Side-chain changes in a minibinder designed against a hemerythrin-like protein

The target was a hemerythrin-like domain-containing protein from Thermoprotei.

Target sequence: MEAILDLLAKDHVEFTKILSEIGKLSRGLNKKLLSPEQKFKAMKDIVFIIHKFSIFVGMLEKHRELEELTVFKMLEKKGFKNEAKKLRETHVLVANMLKDLEKEFSEFRERAKPLEETAAAILKMFMNIRDVFMKHMEREEKIFKKLK

Starting binder sequence: DPRSLRREIARQLERLERRVRRIRSPELGKGVRKLIKFLRDFVFEEAYKSLKNSSRPFTPDELIELTLKALLLLIKAIEGYLQFVEEEERERRR

The predicted pose of the binder on its target:
């Protein structure tokens, strides 16, 4: 169990790094895009954001599977069923938020709406995902300490 | 299926490269050419290393498949950027 908790905590460090990189890329997406150069920069930044998110999603899928098969089951066996339920619910919430963000990436690729509108939506959705997921990792880190 | 994903990626890259060659303005094509170079030189290795370092080991086939899916999504995103570049070039020809 302790080795599994160490691996999961290592993932949290990597998630924090990736979310920080996306944050830097997304900082300018709420700006007016008056010139072609500004539009090119926003589109380039969105391409890199999509890349970073694809890595994040792939790592997250395997991370959640391991947590649900090991740590959350141990919480349930130790009588912490309500805590495990809340953690599972946050996994579902984040998964749904990521699906909504993927829809915005699809709209970017299809040019379904003005670039400024898509860029602002990506920024807003990223900030919400980051806030929810960072707090979720903090809760998990406290639980990891209890289980050691 | 990794073989199917590799074939799709090759097709999409060939389409992108043909479209990029039609961009006459060096200025307008510069960003897209850099993104395609980034894709070719860097993205597979970066995605592969990141996924390999996850807490749960992927099988070799899973790792390759996930990496190829990430590449395909990135190619589609670059296609959107290229479409913007093509439209801007058409505007300037008037």
């Amino acid at each position: 169990m302790e080795a599994i908790l160490d691996l999961l905590a290592k993932d949290h460090v990597e998630f924090t790094k990736i979310l920080s990189e996306i944050g830097k890329l997304s900082r300018g997406l709420n700006k007016k895009l008056l010139s072609p150069e500004q539009k090119f920069k926003a589109m380039k930044d969105i391409v890199f954001i999509i890349h970073k998110f694809s890595i994040f999603v792939g790592m997250l899928e395997k991370h959640r599977e391991l947590e649900e098969l090991t740590v959350f089951k141990m919480l349930e066996k130790k009588g912490f069923k309500n805590e495990a339920k809340k953690l599972r619910e946050t996994h579902v919430l984040v998964a749904n938020m990521l699906k909504d963000l993927e829809k915005e990436f699809s709209e970017f690729r299809e040019r379904a709406k003005p670039l400024e509108e898509t860029a602002a939506a990506i920024l807003k959705m990223f900030m919400n995902i980051r806030d929810v997921f960072m707090k979720h990792m903090e809760r998990e880190e406290k639980i990891f300490k209890k289980l050691k | 299926d990794p073989r199917s994903l590799r074939r799709e990626i090759a097709r999409q890259l060939e389409r992108l490269e043909r479209r990029v060659r039609r961009i006459r303005s060096p200025e307008l094509g510069k960003g897209v050419r850099k993104l395609i170079k980034f894709l070719r030189d860097f993205v597979f290795e970066e995605a592969y290393k990141s996924l390999k370092n996850s807490s749960r080991p992927f099988t070799p086939d899973e790792l390759i498949e996930l990496t190829l899916k990430a590449l395909l999504l990135l190619i589609k995103a670059i296609e959107g950027y290229l479409q913007f570049v093509e439209e801007e070039e058409r505007e300037r020809r008037r």

All structures and binding outcomes described here were computed rather than measured.

The first round introduced F58I/E88V, which gave a predicted worse binder than the starting design. The binder's loop residue Phe58 had rested against target Lys62, and Glu88, in its third helix, against target Pro36. The variant could not be placed reliably on the target. Isoleucine may have covered the lysine's hydrocarbon stem less well than a flat ring, although the two changes could not be separated.

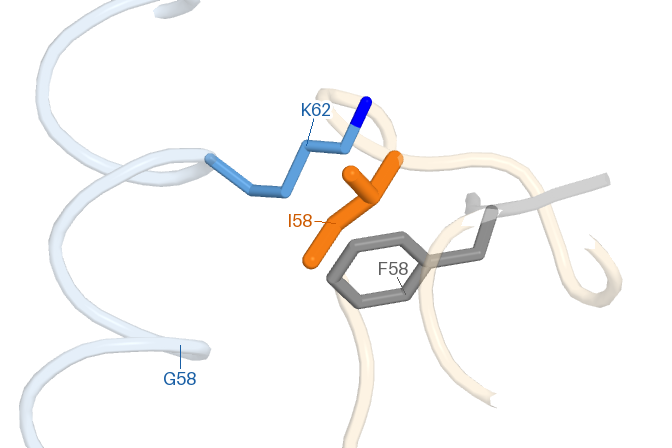
F58I is shown on the earlier design's pose, with the old side chain in gray, the new one in orange and target Gly58 and Lys62 in blue. In every panel, a dashed line is a polar contact in that particular model; the text counts only contacts that most of the models share.

For K76I/A77E, the computed verdict was severely impaired binding. In the binder's third helix, Ala77 had lain against target Arg109, which Lys76 only grazed. No dependable complex emerged. Although glutamate can pair with arginine, it may have been too large and polar for the space the alanine occupied.

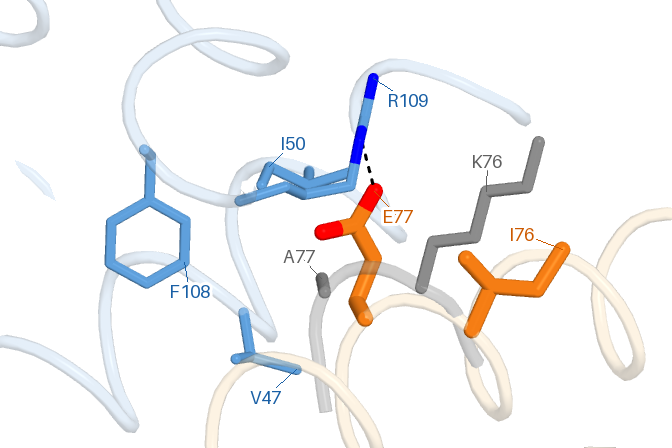
K76I and A77E are shown with target Val47, Ile50, Phe108 and Arg109.

The predicted binding of E46N paralleled that of the current lead, still the starting design. Glu46, in the binder's second helix, had formed a hydrogen bond with target His51 and a salt bridge with target Lys52. The neutral asparagine kept only the hydrogen bond, suggesting that the salt bridge contributed little. The change was not retained in this round.

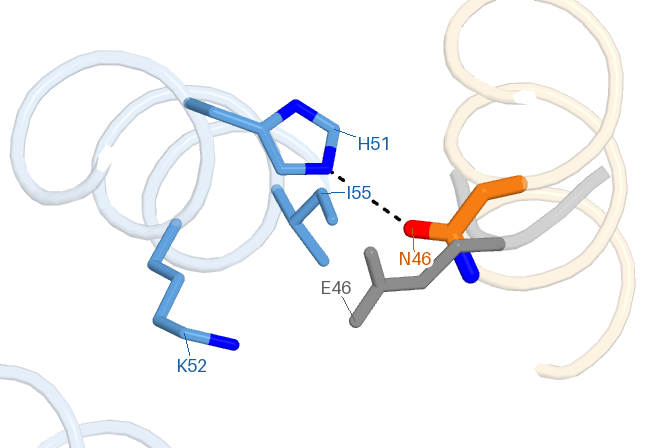
E46N is shown with target His51, Lys52 and Ile55.

With E46D/Y81K, predicted binding fell sharply. Aspartate shortened the acidic side chain facing target His51 and Lys52, while lysine replaced a third-helix ring that had lain against target Phe40 and Met43. The model found no convincing arrangement for the pair. A charge on that hydrophobic patch was a plausible cause, but the aspartate may also have contributed.

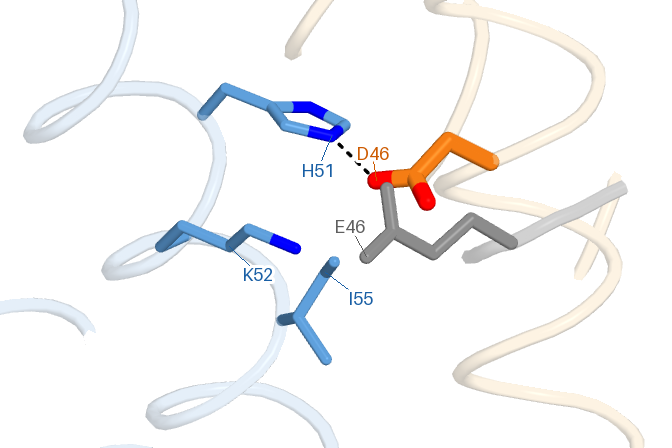
E46D is shown with target His51, Lys52 and Ile55.

Given F58A alone, the binder was expected to bind less well. Alanine removed the ring that had met target Lys62, and the binder's position became uncertain. Together with the first round, this suggested that the loop needed a broad side chain here, which neither a methyl group nor a branched chain supplied.

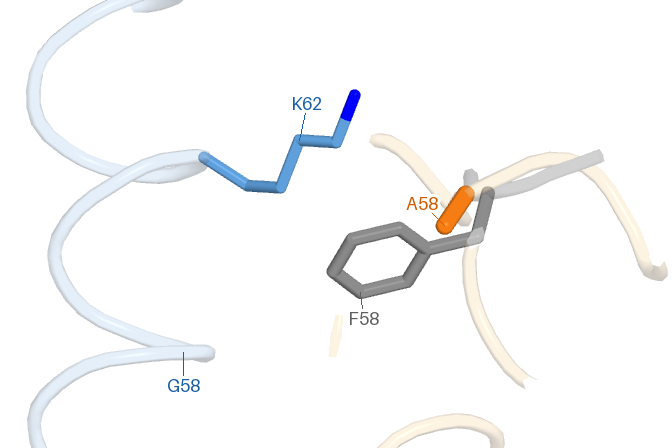
F58A is shown on the earlier design's pose with target Gly58 and Lys62.

F38K/S55G was probably a worse binder, according to the prediction. Phe38, in the binder's second helix, had contacted the rings of target Phe48 and His51. Its loop residue Ser55 had touched target Leu7 and hydrogen-bonded to target Asp11, including through the backbone. No reliable complex was obtained. Lysine was presumably a poor partner for the rings, though the lost serine hydroxyl could also have mattered.

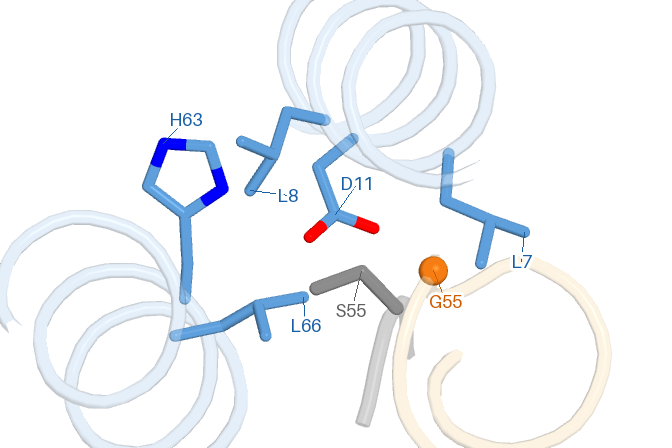
S55G is shown on the earlier design's pose with target Leu7, Leu8, Asp11, His63 and Leu66.

F84Y was judged an improved binder in the modelling and became the current lead. Phe84, in the binder's third helix, had lain against target Lys39, Phe40 and Met43, whereas the tyrosine made no persistent contact and the binder shifted. Binder Leu35, Phe38 and Ser50 now reached target Met43, Val47 and Ile55, respectively. The salt bridge from binder Glu46 to target Lys52 was lost, as was the contact of binder Leu74 with target His51. The benefit therefore seemed to come from the new seating rather than from any bond made by the hydroxyl.

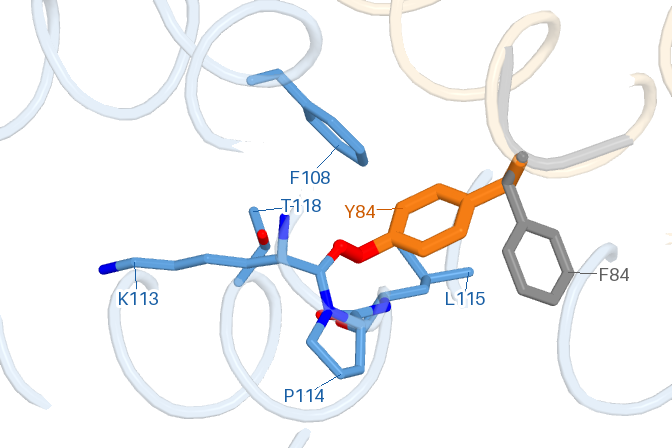
F84Y is shown with the old binder laid onto the new pose, beside target Phe108, Lys113, Pro114, Leu115 and Thr118.

The E46I variant underperformed the current lead in predicted binding. Binder Glu46 by then only brushed target His51, and isoleucine made no lasting contact. The binder moved again, gaining contacts with target Phe48, Leu7 and Met59 but losing those of its Lys34, Leu35 and Phe38 with target Phe40, Met43 and Val47. A branched, nonpolar residue may have suited the histidine's surroundings less well than a polar one.

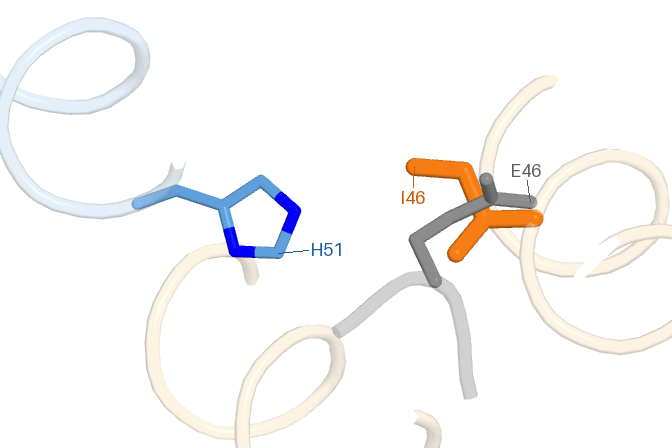
E46I is shown with target His51.

Under S55G/R56G, predicted binding dropped steeply. Binder Ser55 had hydrogen-bonded to target Asp11. Its loop neighbour Arg56 had formed a salt bridge with the same aspartate, lain along target Lys62 and Leu66, and hydrogen-bonded to the Lys62 backbone. The variant had no well-defined position. Adjacent glycines removed both partners of Asp11 and probably loosened the loop as well.

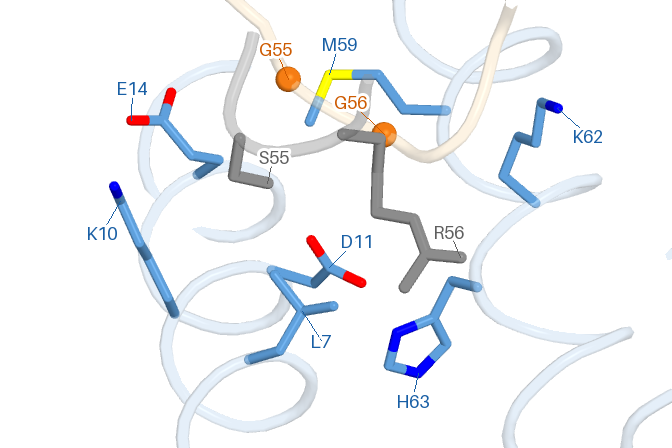
S55G and R56G are shown on the earlier design's pose with target residues including Leu7, Asp11, Met59 and Lys62.

With E79R/Y81W in its third helix, the binder was expected to bind more weakly. Binder Glu79 had formed a salt bridge with target Arg109, whereas the new arginine, now of like charge, found no stable partner. At binder position 81, tryptophan kept target Met43 and exchanged Leu115 for Phe40, while the second helix lost contacts with target Phe40, Met43 and Val47. Either the charge reversal or the bulkier ring could have been responsible.

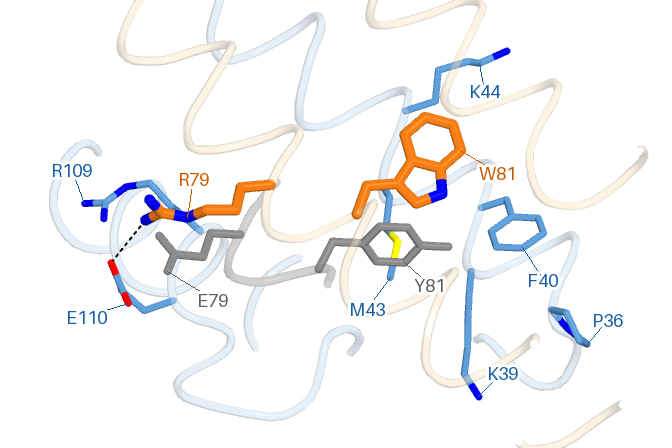
E79R and Y81W are shown with target residues including Phe40, Met43 and Arg109.

S55G/L74M was predicted to be a far better binder and became the current lead. In the binder's third helix, Met74 kept the leucine's contacts with target Val47 and Ile50 and also reached His51. Gly55 gave up the hydrogen bond to target Asp11, and contacts with target Met43, Leu66 and Met59 were lost elsewhere. The longer, flexible methionine plausibly fitted this largely hydrophobic site better, although it was not tested alone. The result also suggested that the lost serine had not by itself caused the earlier declines with S55G.

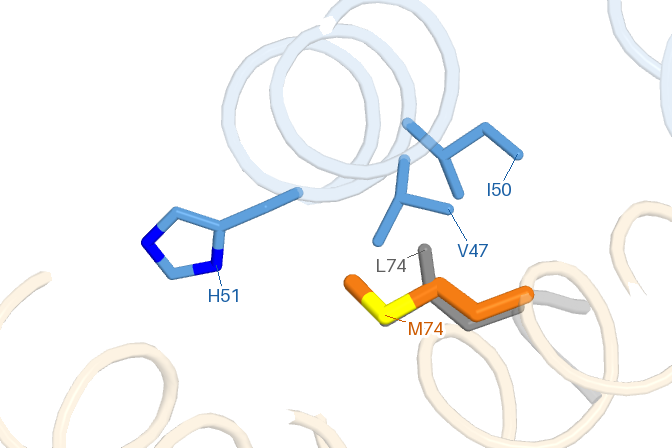
L74M is shown with target Val47, Ile50 and His51.

The computed verdict on R56P/Q83R was impaired binding. Proline in the binder's loop touched target Met59 and Lys62 but could keep neither the arginine's salt bridge to Asp11 nor its hydrogen bond to the Lys62 backbone. In the third helix, Arg83 hydrogen-bonded to the backbone of target Arg109, which Gln83 had scarcely reached. Binder Leu35 regained target Met43, and binder Leu73 lost target Ser106. As with R56G, the missing polar anchor seemed the likeliest explanation.

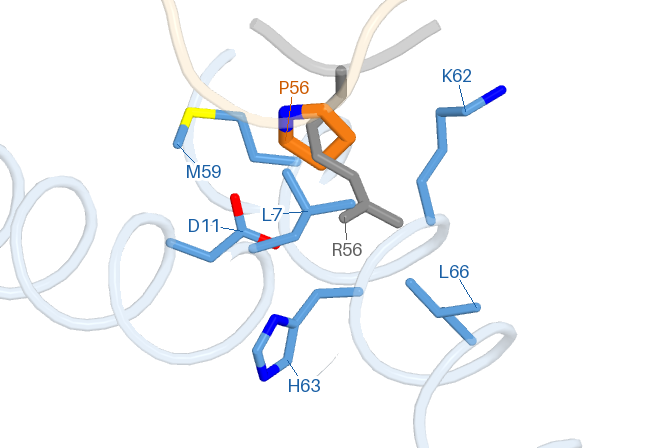
R56P is shown with target residues including Asp11, Met59 and Lys62.

The E46N/Y81F variant outperformed the current lead in predicted binding and replaced it. Binder Asn46 lay against target His51 and hydrogen-bonded to it, where the glutamate had made only glancing contact. Binder Phe81 kept target Lys39 and Met43 and added Phe40, consistent with a ring lacking the hydroxyl suiting this nonpolar patch. The second helix also adjusted, with Val32 meeting target Phe40 as Lys34 and Leu35 left it. E46N had been neutral earlier, but in a differently seated binder, so neither change could take sole credit.

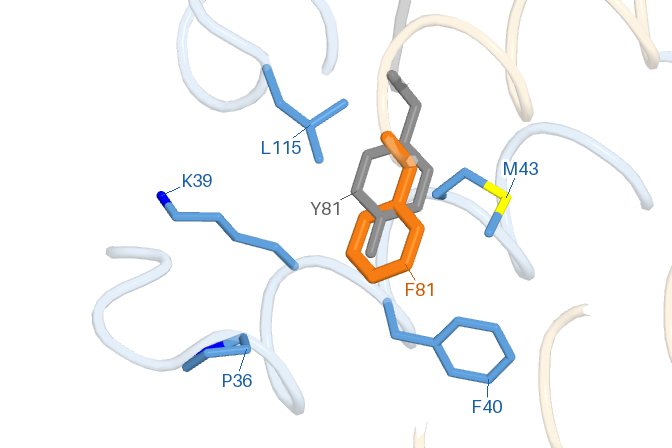
Y81F is shown with target Pro36, Lys39, Phe40, Met43 and Leu115.

Predicted binding declined greatly with V32Y/A70L. Val32, in the binder's second helix, had rested on target Phe40, and Ala70, in its third, had lightly touched target Ile50 and Ser54. The complex could no longer be modelled with confidence. Both replacements were larger, so crowding at one or both sites was a reasonable inference.

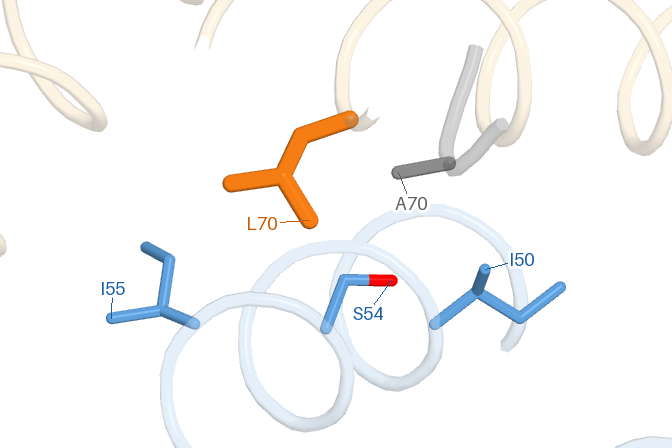
A70L is shown with target Ile50, Ser54 and Ile55.

Given K76L, the binder was expected to bind less well. Leucine touched target Ser106 and Arg109 just as lysine had, so the contacts did not explain the result. This polar surface may simply have offered little to a hydrophobic side chain.

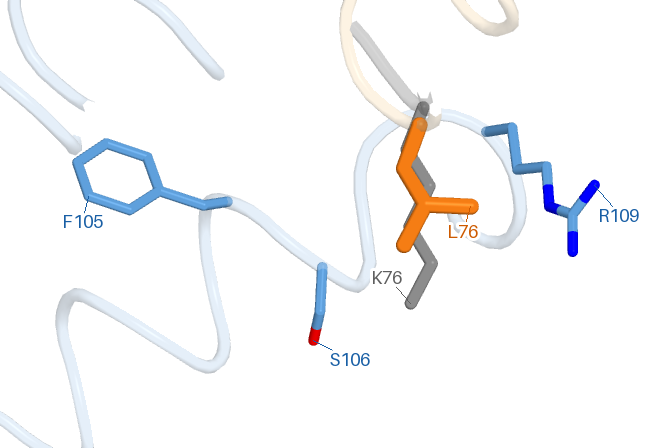
K76L is shown with target Phe105, Ser106 and Arg109.

F58L/M74Q was, by prediction, a much worse binder. Binder Phe58 had covered target Gly58 and Lys62, and binder Met74 had met target Val47, Ile50 and His51. No trustworthy placement remained. Glutamine resembles methionine in length but brought a polar amide to a mostly nonpolar site, while leucine again deprived the loop of its ring. Either may have been costly.

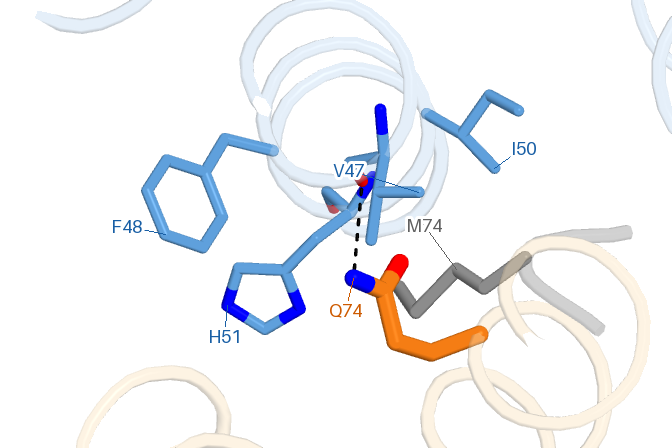
M74Q is shown with target Val47, Phe48, Ile50 and His51.

G31I/N53S, both in the binder's second helix, was judged in the modelling to impair binding. Ile31 contacted target Pro36 and Phe40, where glycine had only skimmed Phe40, and position 53 stayed clear of the target with either residue. Binder Glu27, Lys34 and Leu35 gained contacts on the same patch, but Leu28 lost target Pro36 and Val32 lost target Phe40. The added bulk may have displaced a better fit, although an indirect effect of the serine could not be excluded.

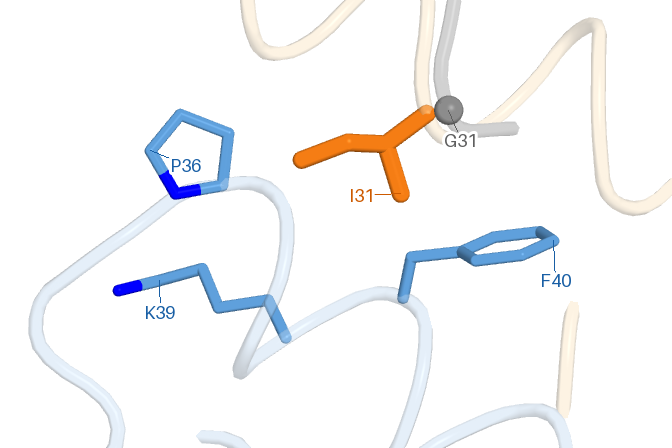
G31I is shown with the old binder laid onto the new pose, beside target Pro36, Lys39 and Phe40.

The best design overall was therefore the one carrying E46N/S55G/L74M/Y81F/F84Y. It was predicted to bind far better than the starting design, with a confidently modelled interface.

Final binder sequence: DPRSLRREIARQLERLERRVRRIRSPELGKGVRKLIKFLRDFVFENAYKSLKNSGRPFTPDELIELTLKALLLMIKAIEGFLQYVEEEERERRR

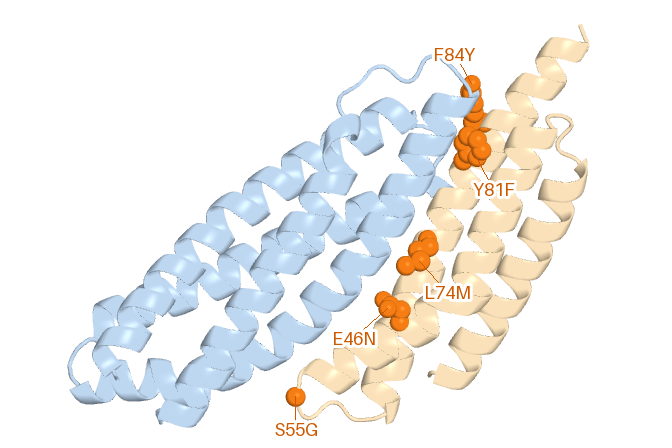
The final complex is shown with the target in pale blue, the binder in pale orange and the side chains that differ from the start as orange spheres.

Overall, the predictions favored close nonpolar coverage of the target helix bearing Phe40, Met43, Val47, Phe48 and Ile50. The binder supplied this through leucines at 28, 35 and 73, valine at 32, phenylalanines at 38 and 81, and methionine at 74. Tyrosine was preferred to phenylalanine at binder position 84, where it finally lay against target Pro36 and Lys39.

Around that surface, the predictions favored a neutral hydrogen-bonding residue at binder position 46 for target His51, an arginine at 56 for target Asp11, and an aromatic ring at 58 over target Gly58 and Lys62. Binder Glu62 and Glu79 paired with target Lys62 and Arg109, and lysine was preferred to leucine at 76. Variants fared worse in the modelling when they placed charges or amides at binder positions 38, 74, 77 or 81, added bulk at 31, 32 or 70, reversed the charge at 79, or removed Arg56, although these changes were all tested in pairs. Replacing Phe58 or making position 46 hydrophobic was predicted to be unfavorable even as a single change.